# Side-chain substitutions in a nanobody against a Nudix hydrolase domain

The target is a Nudix hydrolase domain-containing protein from Candidatus Magasanikbacteria.

Target sequence: MKNDDKKIYLGVYGIFIQNEKILVIKKARGPYTGQYDLPGGGLNFDENVEDALKREFVEETNAVIKETNLIGINEYRCQYKKEDGKMKDFHHLGIYYKVDITVENLKTSPDGQDSNGALFVDIKDLNSKNTSPIAFGMILKAYTLSSTTKSTTENN

Starting nanobody, numbered sequentially along the chain: QVQLVESGGGSVQAGGSLRLSCAASGNISSFYALGWFRQGPGKEREGVASILNINRETYYTDSVKGRFTISQDNAKNTIYLQMNSLKPEDTAMYFCAGPGDGSFDPLDPRSYDYWGRGTQVTVSS

All structures and binding effects described here are computed rather than measured.

## 1. Ser103 to Ala

The binder is changed by Ser103 to Ala, in CDR3. The predicted result is no net effect on binding. Serine hydrogen-bonds through its backbone to target Asn74 and packs against Tyr76, whereas alanine only grazes them, apparently at little cost. The starting design remains the reference, the best so far, on which each mutant is built.

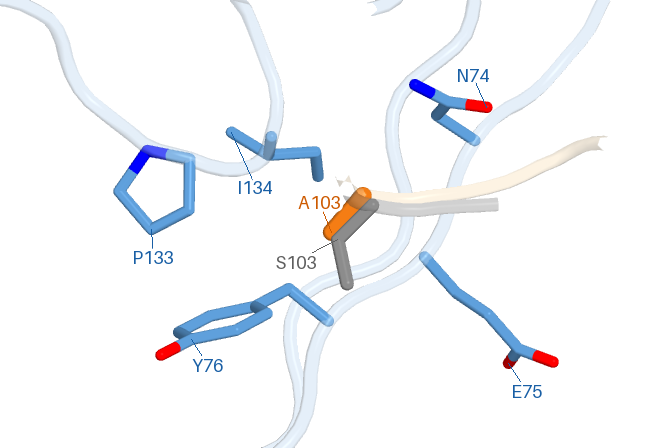
Ser103 to Ala near Asn74 and Tyr76, with the old side chain gray, the new one orange and target residues blue. Each close-up shows one of several predicted models, with close polar atoms joined by dashes; the text goes by what most predictions agree on, which may be fewer bonds.

## 2. Tyr32 to Ile and Asn55 to Asp

With Tyr32 to Ile and Asn55 to Asp, predicted binding is far weaker than for the reference, and no reliable pose emerges. In the reference, CDR1 residue Tyr32 lies against target Gly137, Leu140 and Lys141, while Asn55 in CDR2 hydrogen-bonds to the Lys124 backbone. Removing the ring, adding a charge or both could be responsible.

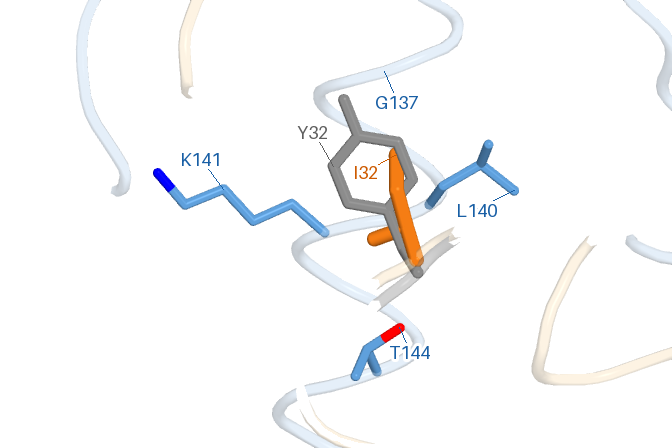
Tyr32 to Ile, overlaid on the earlier pose, near target Gly137, Leu140 and Lys141.

## 3. Ser30 to Asp

Once Ser30 to Asp is adopted, the binder is expected to bind about as before. This CDR1 serine brushes target Thr144, and aspartate brushes both Thr144 and Thr148. So peripheral a position probably accommodates the charge without using it. Serine stays.

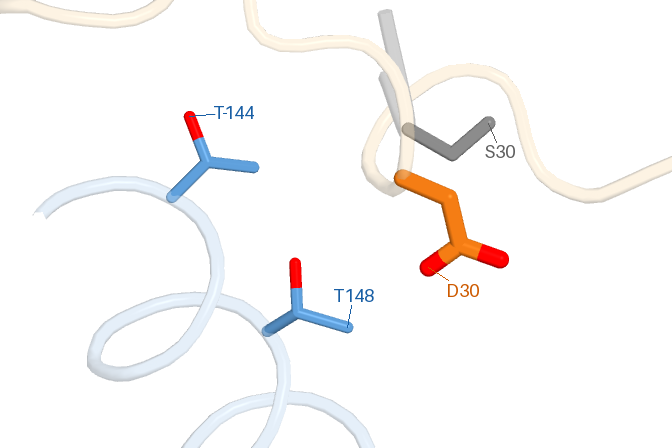
Ser30 to Asp beside target Thr144 and Thr148.

## 4. Glu57 to Ile and Gly102 to Tyr

The binder receives Glu57 to Ile and Gly102 to Tyr. Predicted binding improves, and this mutant becomes the reference. Position 57 in CDR2 makes only glancing contact near target Lys124 with either residue. In CDR3, glycine's backbone hydrogen bond to target Asn74 gives way to tyrosine packing against Glu75. The added surface may help, but this pair cannot apportion the credit.

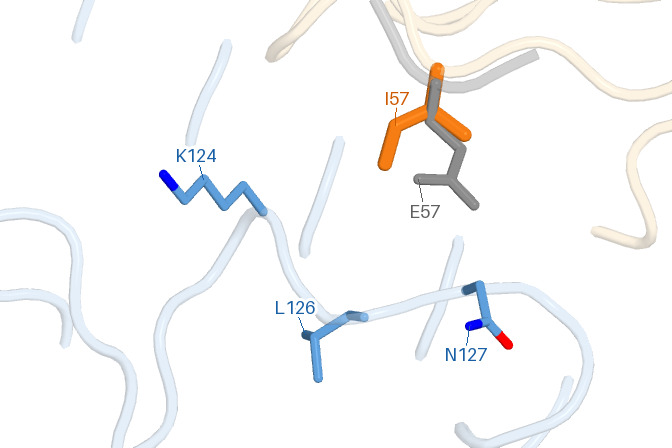
Glu57 to Ile near target Lys124, Leu126 and Asn127.

## 5. Phe104 to Asn

Computed binding strength for Phe104 to Asn falls far below that of the reference, leaving no dependable pose. The CDR3 phenylalanine rests on Phe136, Gly137 and Leu140 of a target helix. Asparagine, smaller and polar, is presumably a poor cover for this nonpolar patch.

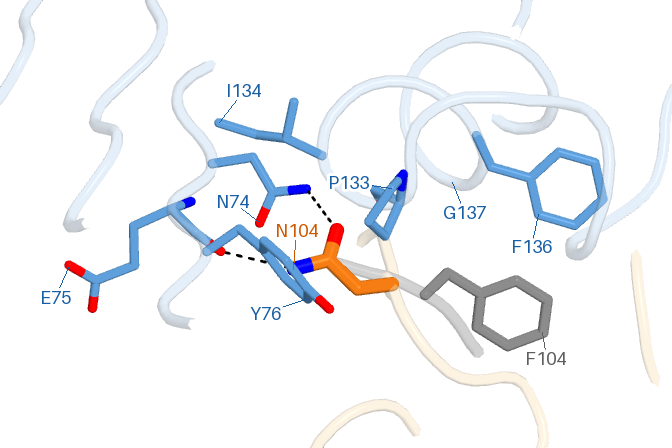
Phe104 to Asn near target Pro133, Phe136 and Gly137.

## 6. Ser103 to Val

With Ser103 to Val in place, the binder is predicted to hold the target more loosely. Valine preserves the backbone hydrogen bond to target Asn74 and the packing on Tyr76, and even adds contact with Pro133. These contacts do not explain the decline, although a branched side chain might constrain the loop. The reference is unchanged.

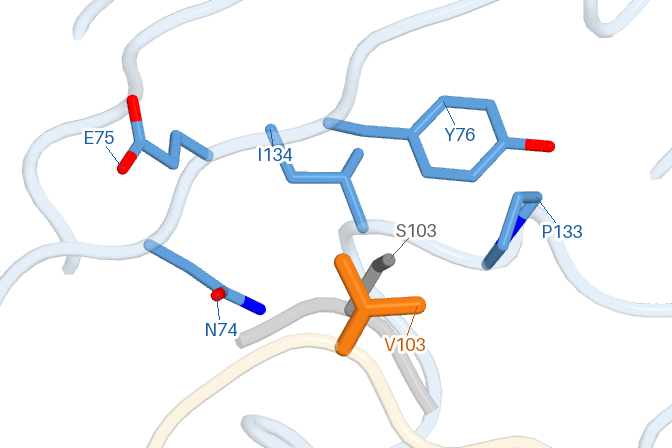
Ser103 to Val among target Asn74, Tyr76 and Pro133.

## 7. Tyr32 to Ile and Ile57 to Tyr

This mutant combines Tyr32 to Ile with Ile57 to Tyr. What follows is a severe predicted impairment, with no credible pose. Ile57 only skims target Lys124 and Leu126, so losing Tyr32's broad contact with the helix is the likelier cause. Crowding by the new tyrosine cannot be excluded.

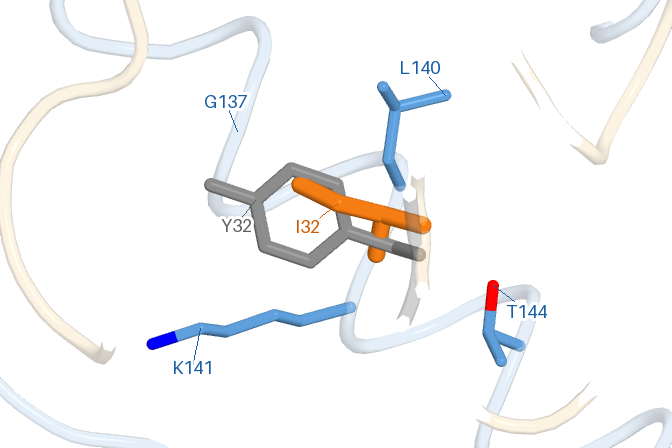
Tyr32 to Ile near target Gly137, Leu140 and Lys141.

## 8. Ile54 to His

Modelled binding for Ile54 to His is much weaker than for the reference, and the binder cannot be placed with confidence. The CDR2 isoleucine nestles among target Ile123, Leu140 and Tyr143. This hydrophobic cluster probably suits an aliphatic side chain better than a flat, polar imidazole.

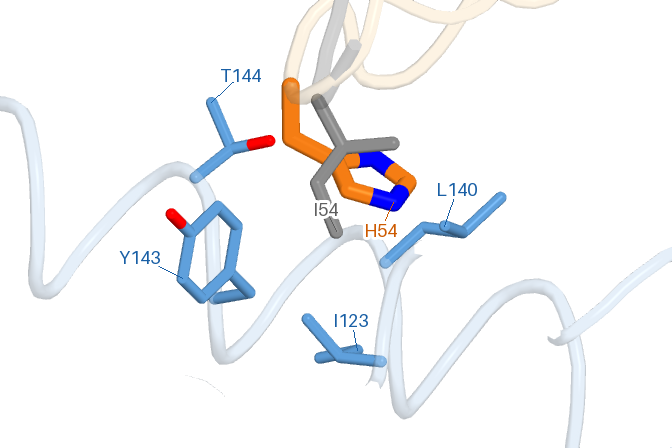
Ile54 to His, overlaid on the earlier pose, near target Ile123, Leu140 and Tyr143.

## 9. Leu52 to Met and Asn53 to His

After Leu52 to Met and Asn53 to His, both in CDR2, the binder is expected to bind far more loosely, and its pose is uncertain. Leucine packs on target Leu140, while asparagine lightly touches Thr144 in this reference. Flexible methionine or bulkier histidine could disturb the fit, but their effects cannot be separated.

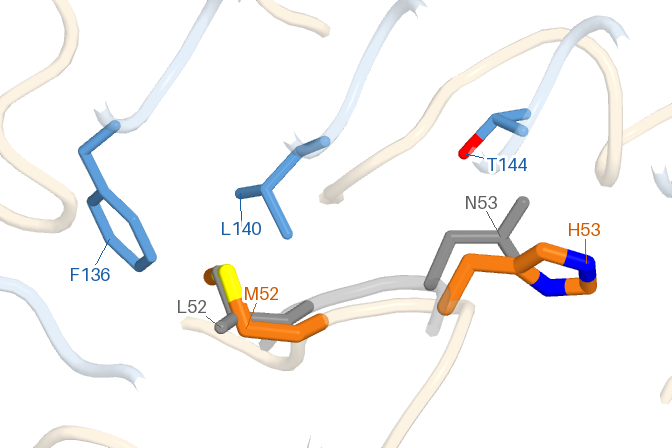
Leu52 to Met and Asn53 to His near target Phe136, Leu140 and Thr144.

## 10. Asn55 to Leu

The substitution is Asn55 to Leu. Binding is predicted to strengthen, making this the new reference. Leucine gives up the hydrogen bond to the target's Lys124 backbone but packs against both Lys124 and Tyr143. The lysine's hydrocarbon stem and the aromatic ring plausibly favor a nonpolar neighbor.

The change also reaches further. Binder Ile54 exchanges target Ile123 for Ser147, and Tyr102 gains packing on Tyr76 and a hydrogen bond to the Arg77 backbone. Binder Tyr59 and Ser103 lose their hydrogen bonds to Ser128 and Asn74, respectively.

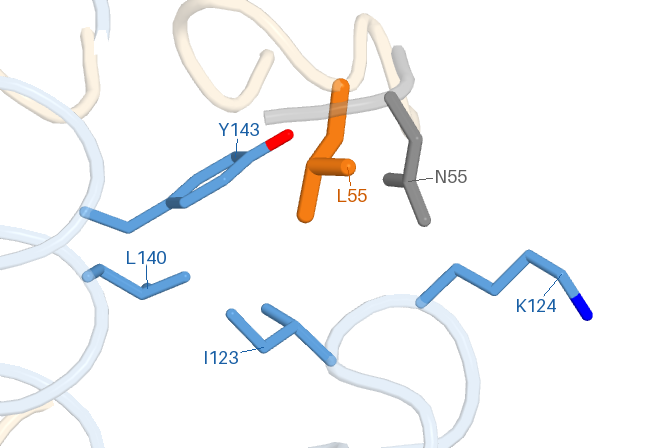
Asn55 to Leu near target Lys124 and Tyr143.

## 11. Tyr32 to Phe

Predicted binding strength for Tyr32 to Phe is lower than for the reference, so tyrosine stays. Both rings pack on target Gly137, Leu140 and Lys141. The hydroxyl therefore seems to contribute, although the contacts do not reveal how.

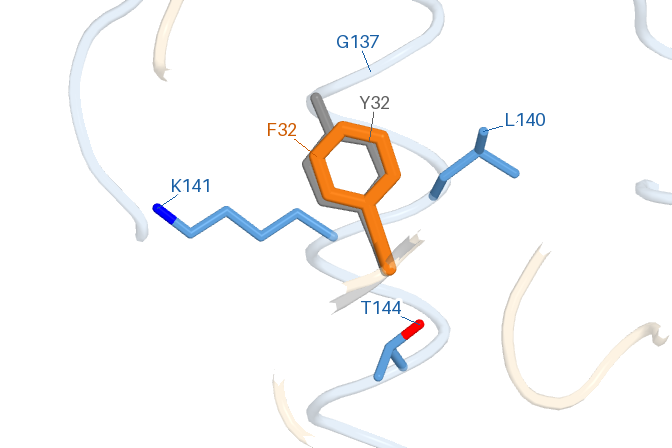
Tyr32 to Phe against target Gly137, Leu140 and Lys141.

## 12. Asn53 to Asp and Phe104 to Gly

Given Asn53 to Asp and Phe104 to Gly, the binder is predicted to bind much less tightly and finds no convincing pose. In the reference, Asn53 packs on target Thr144, while Phe104 covers the nonpolar patch and forms a backbone hydrogen bond with Pro133. Removing the ring fits the result of mutant 5, though the new charge may also contribute.

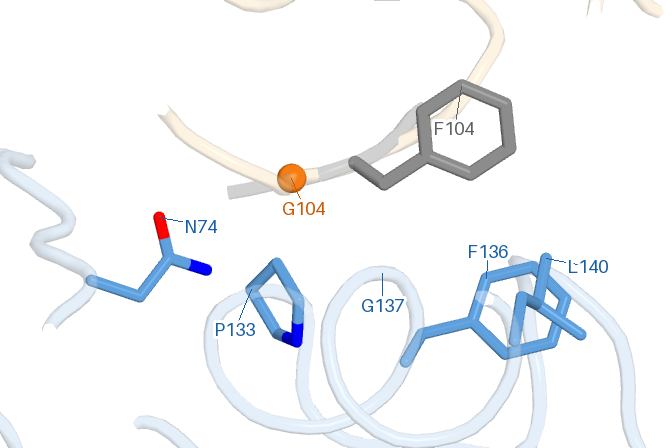
Phe104 to Gly near target Pro133, Phe136, Gly137 and Leu140.

## 13. Ser103 to Ala

Ser103 to Ala is now made in a reference carrying Leu55, Ile57 and Tyr102. The computed consequence is a large enhancement, and the substitution is kept. Serine and alanine both form a backbone-to-backbone hydrogen bond with target Glu75 and pack on Tyr76 and Pro133, so contacts alone do not explain the gain.

Perhaps the loop now sits where a hydroxyl is costly to bury, while a methyl group fits. The same substitution has no net effect in mutant 1, showing that its value depends on the surrounding design.

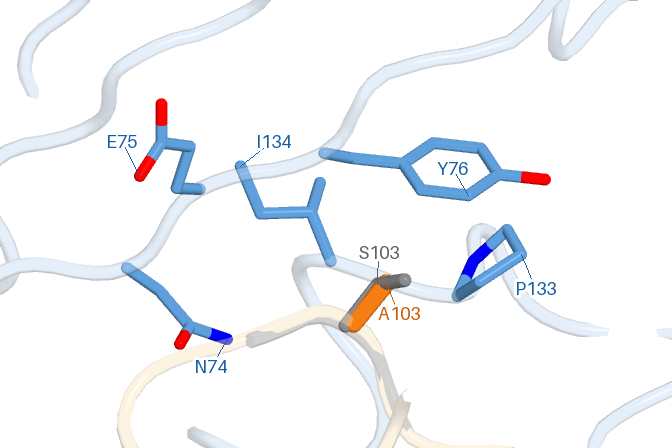
Ser103 to Ala among target Glu75, Tyr76 and Pro133.

## 14. Tyr102 to Gly

For the reversion Tyr102 to Gly, modelled binding is weaker than for the reference. Glycine retains a backbone hydrogen bond to target Asn74 but loses the packing on Glu75 and Tyr76 and the bond to the Arg77 backbone. Binder Asp101 also loses its salt bridge to Lys141, and Ala103 and Phe104 lose their backbone bonds to the target. Tyr102, which stays, appears to brace this stretch of CDR3.

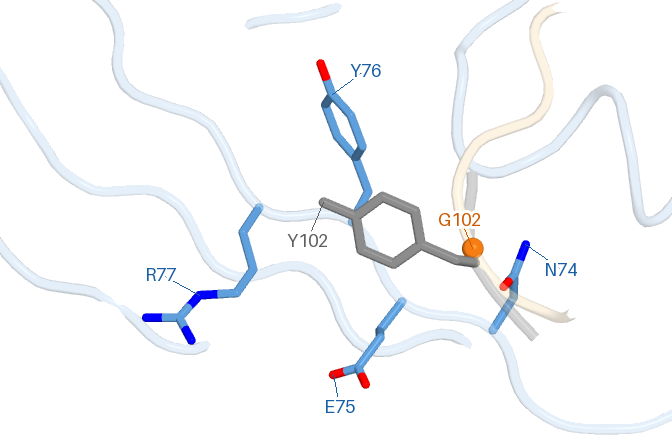
Tyr102 to Gly beside target Asn74, Glu75, Tyr76 and Arg77.

## 15. Asn53 to Arg and Asp101 to Leu

With Asn53 to Arg and Asp101 to Leu, the binder is expected to bind much as before, and neither is kept. Arginine gives up the packing on target Thr144 and finds no stable partner. Leucine replaces the Lys141 salt bridge with faint contacts. These losses may be offset by new packing of binder Ser30 on target Lys141 and Leu145, and of Leu55 on Ile123.

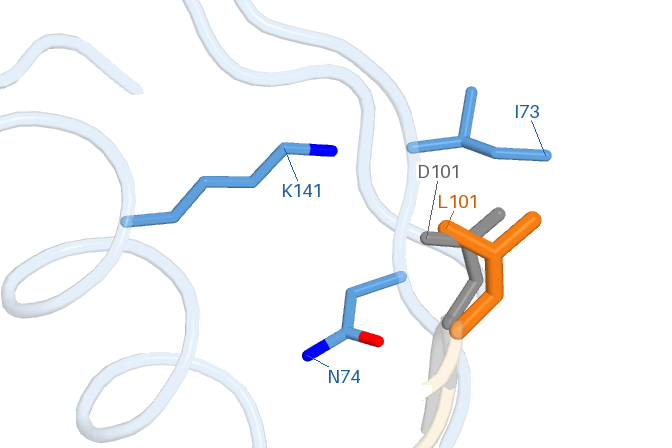
Asp101 to Leu near target Ile73, Asn74 and Lys141.

## 16. Tyr32 to Pro and Ile57 to Tyr

The binder is altered by Tyr32 to Pro and Ile57 to Tyr. Predicted binding drops sharply, and no trustworthy pose remains. Proline removes the ring from the target helix and restricts the CDR1 backbone, whereas Ile57 has only a slight contact with target Lys124 to lose. As in mutant 7, position 32 is the stronger suspect, but neither substitution is isolated.

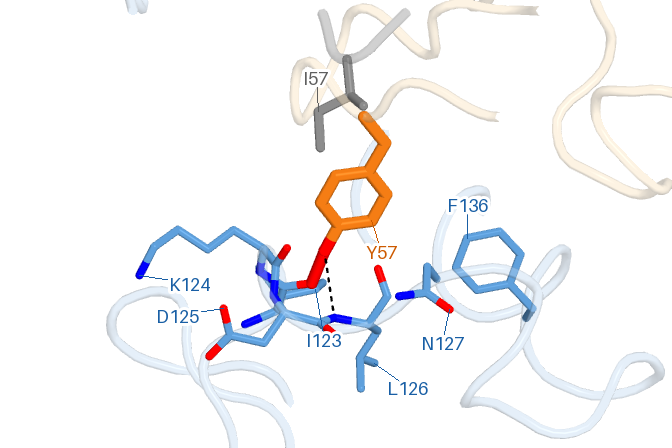
Ile57 to Tyr near target Lys124, Leu126 and Asn127.

## The resulting design

Mutant 13 is the best overall, carrying Asn55 to Leu, Glu57 to Ile, Gly102 to Tyr and Ser103 to Ala. Its interface is modelled with confidence, and its predicted binding is far stronger than that of the starting design.

Final sequence: QVQLVESGGGSVQAGGSLRLSCAASGNISSFYALGWFRQGPGKEREGVASILNILRITYYTDSVKGRFTISQDNAKNTIYLQMNSLKPEDTAMYFCAGPGDYAFDPLDPRSYDYWGRGTQVTVSS

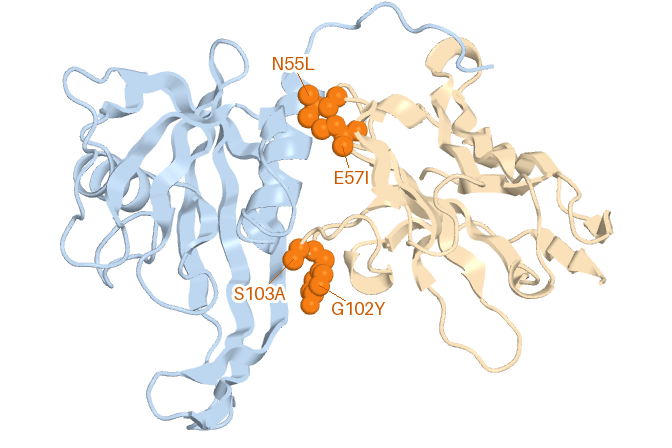
The final complex, with the target pale blue, the binder pale orange and side chains that differ from the start as orange spheres.

## What the target asks of a binder

The predictions favor aromatic and aliphatic side chains on the target's helical surface. Binder Phe104 and Tyr32 flank target Gly137 and Leu140, with tyrosine preferred to phenylalanine at 32. Ile54 and Leu55 supply nonpolar packing around target Tyr143. Leu52 also meets Leu140, though it is never varied alone.

Along the target strand from Asn74 to Arg77, the models favor tyrosine at binder position 102 and, in the improved background, small, nonpolar alanine at 103. Position 30 tolerates aspartate, Ile57's own contribution is unresolved, and the Asp101 salt bridge can be lost without net predicted cost, at least alongside Arg53.

The predictions argue against polar replacements for Ile54 or Phe104, glycine at 102 and valine at 103. Removing the ring at 32 also looks risky, although that evidence comes only from double mutants.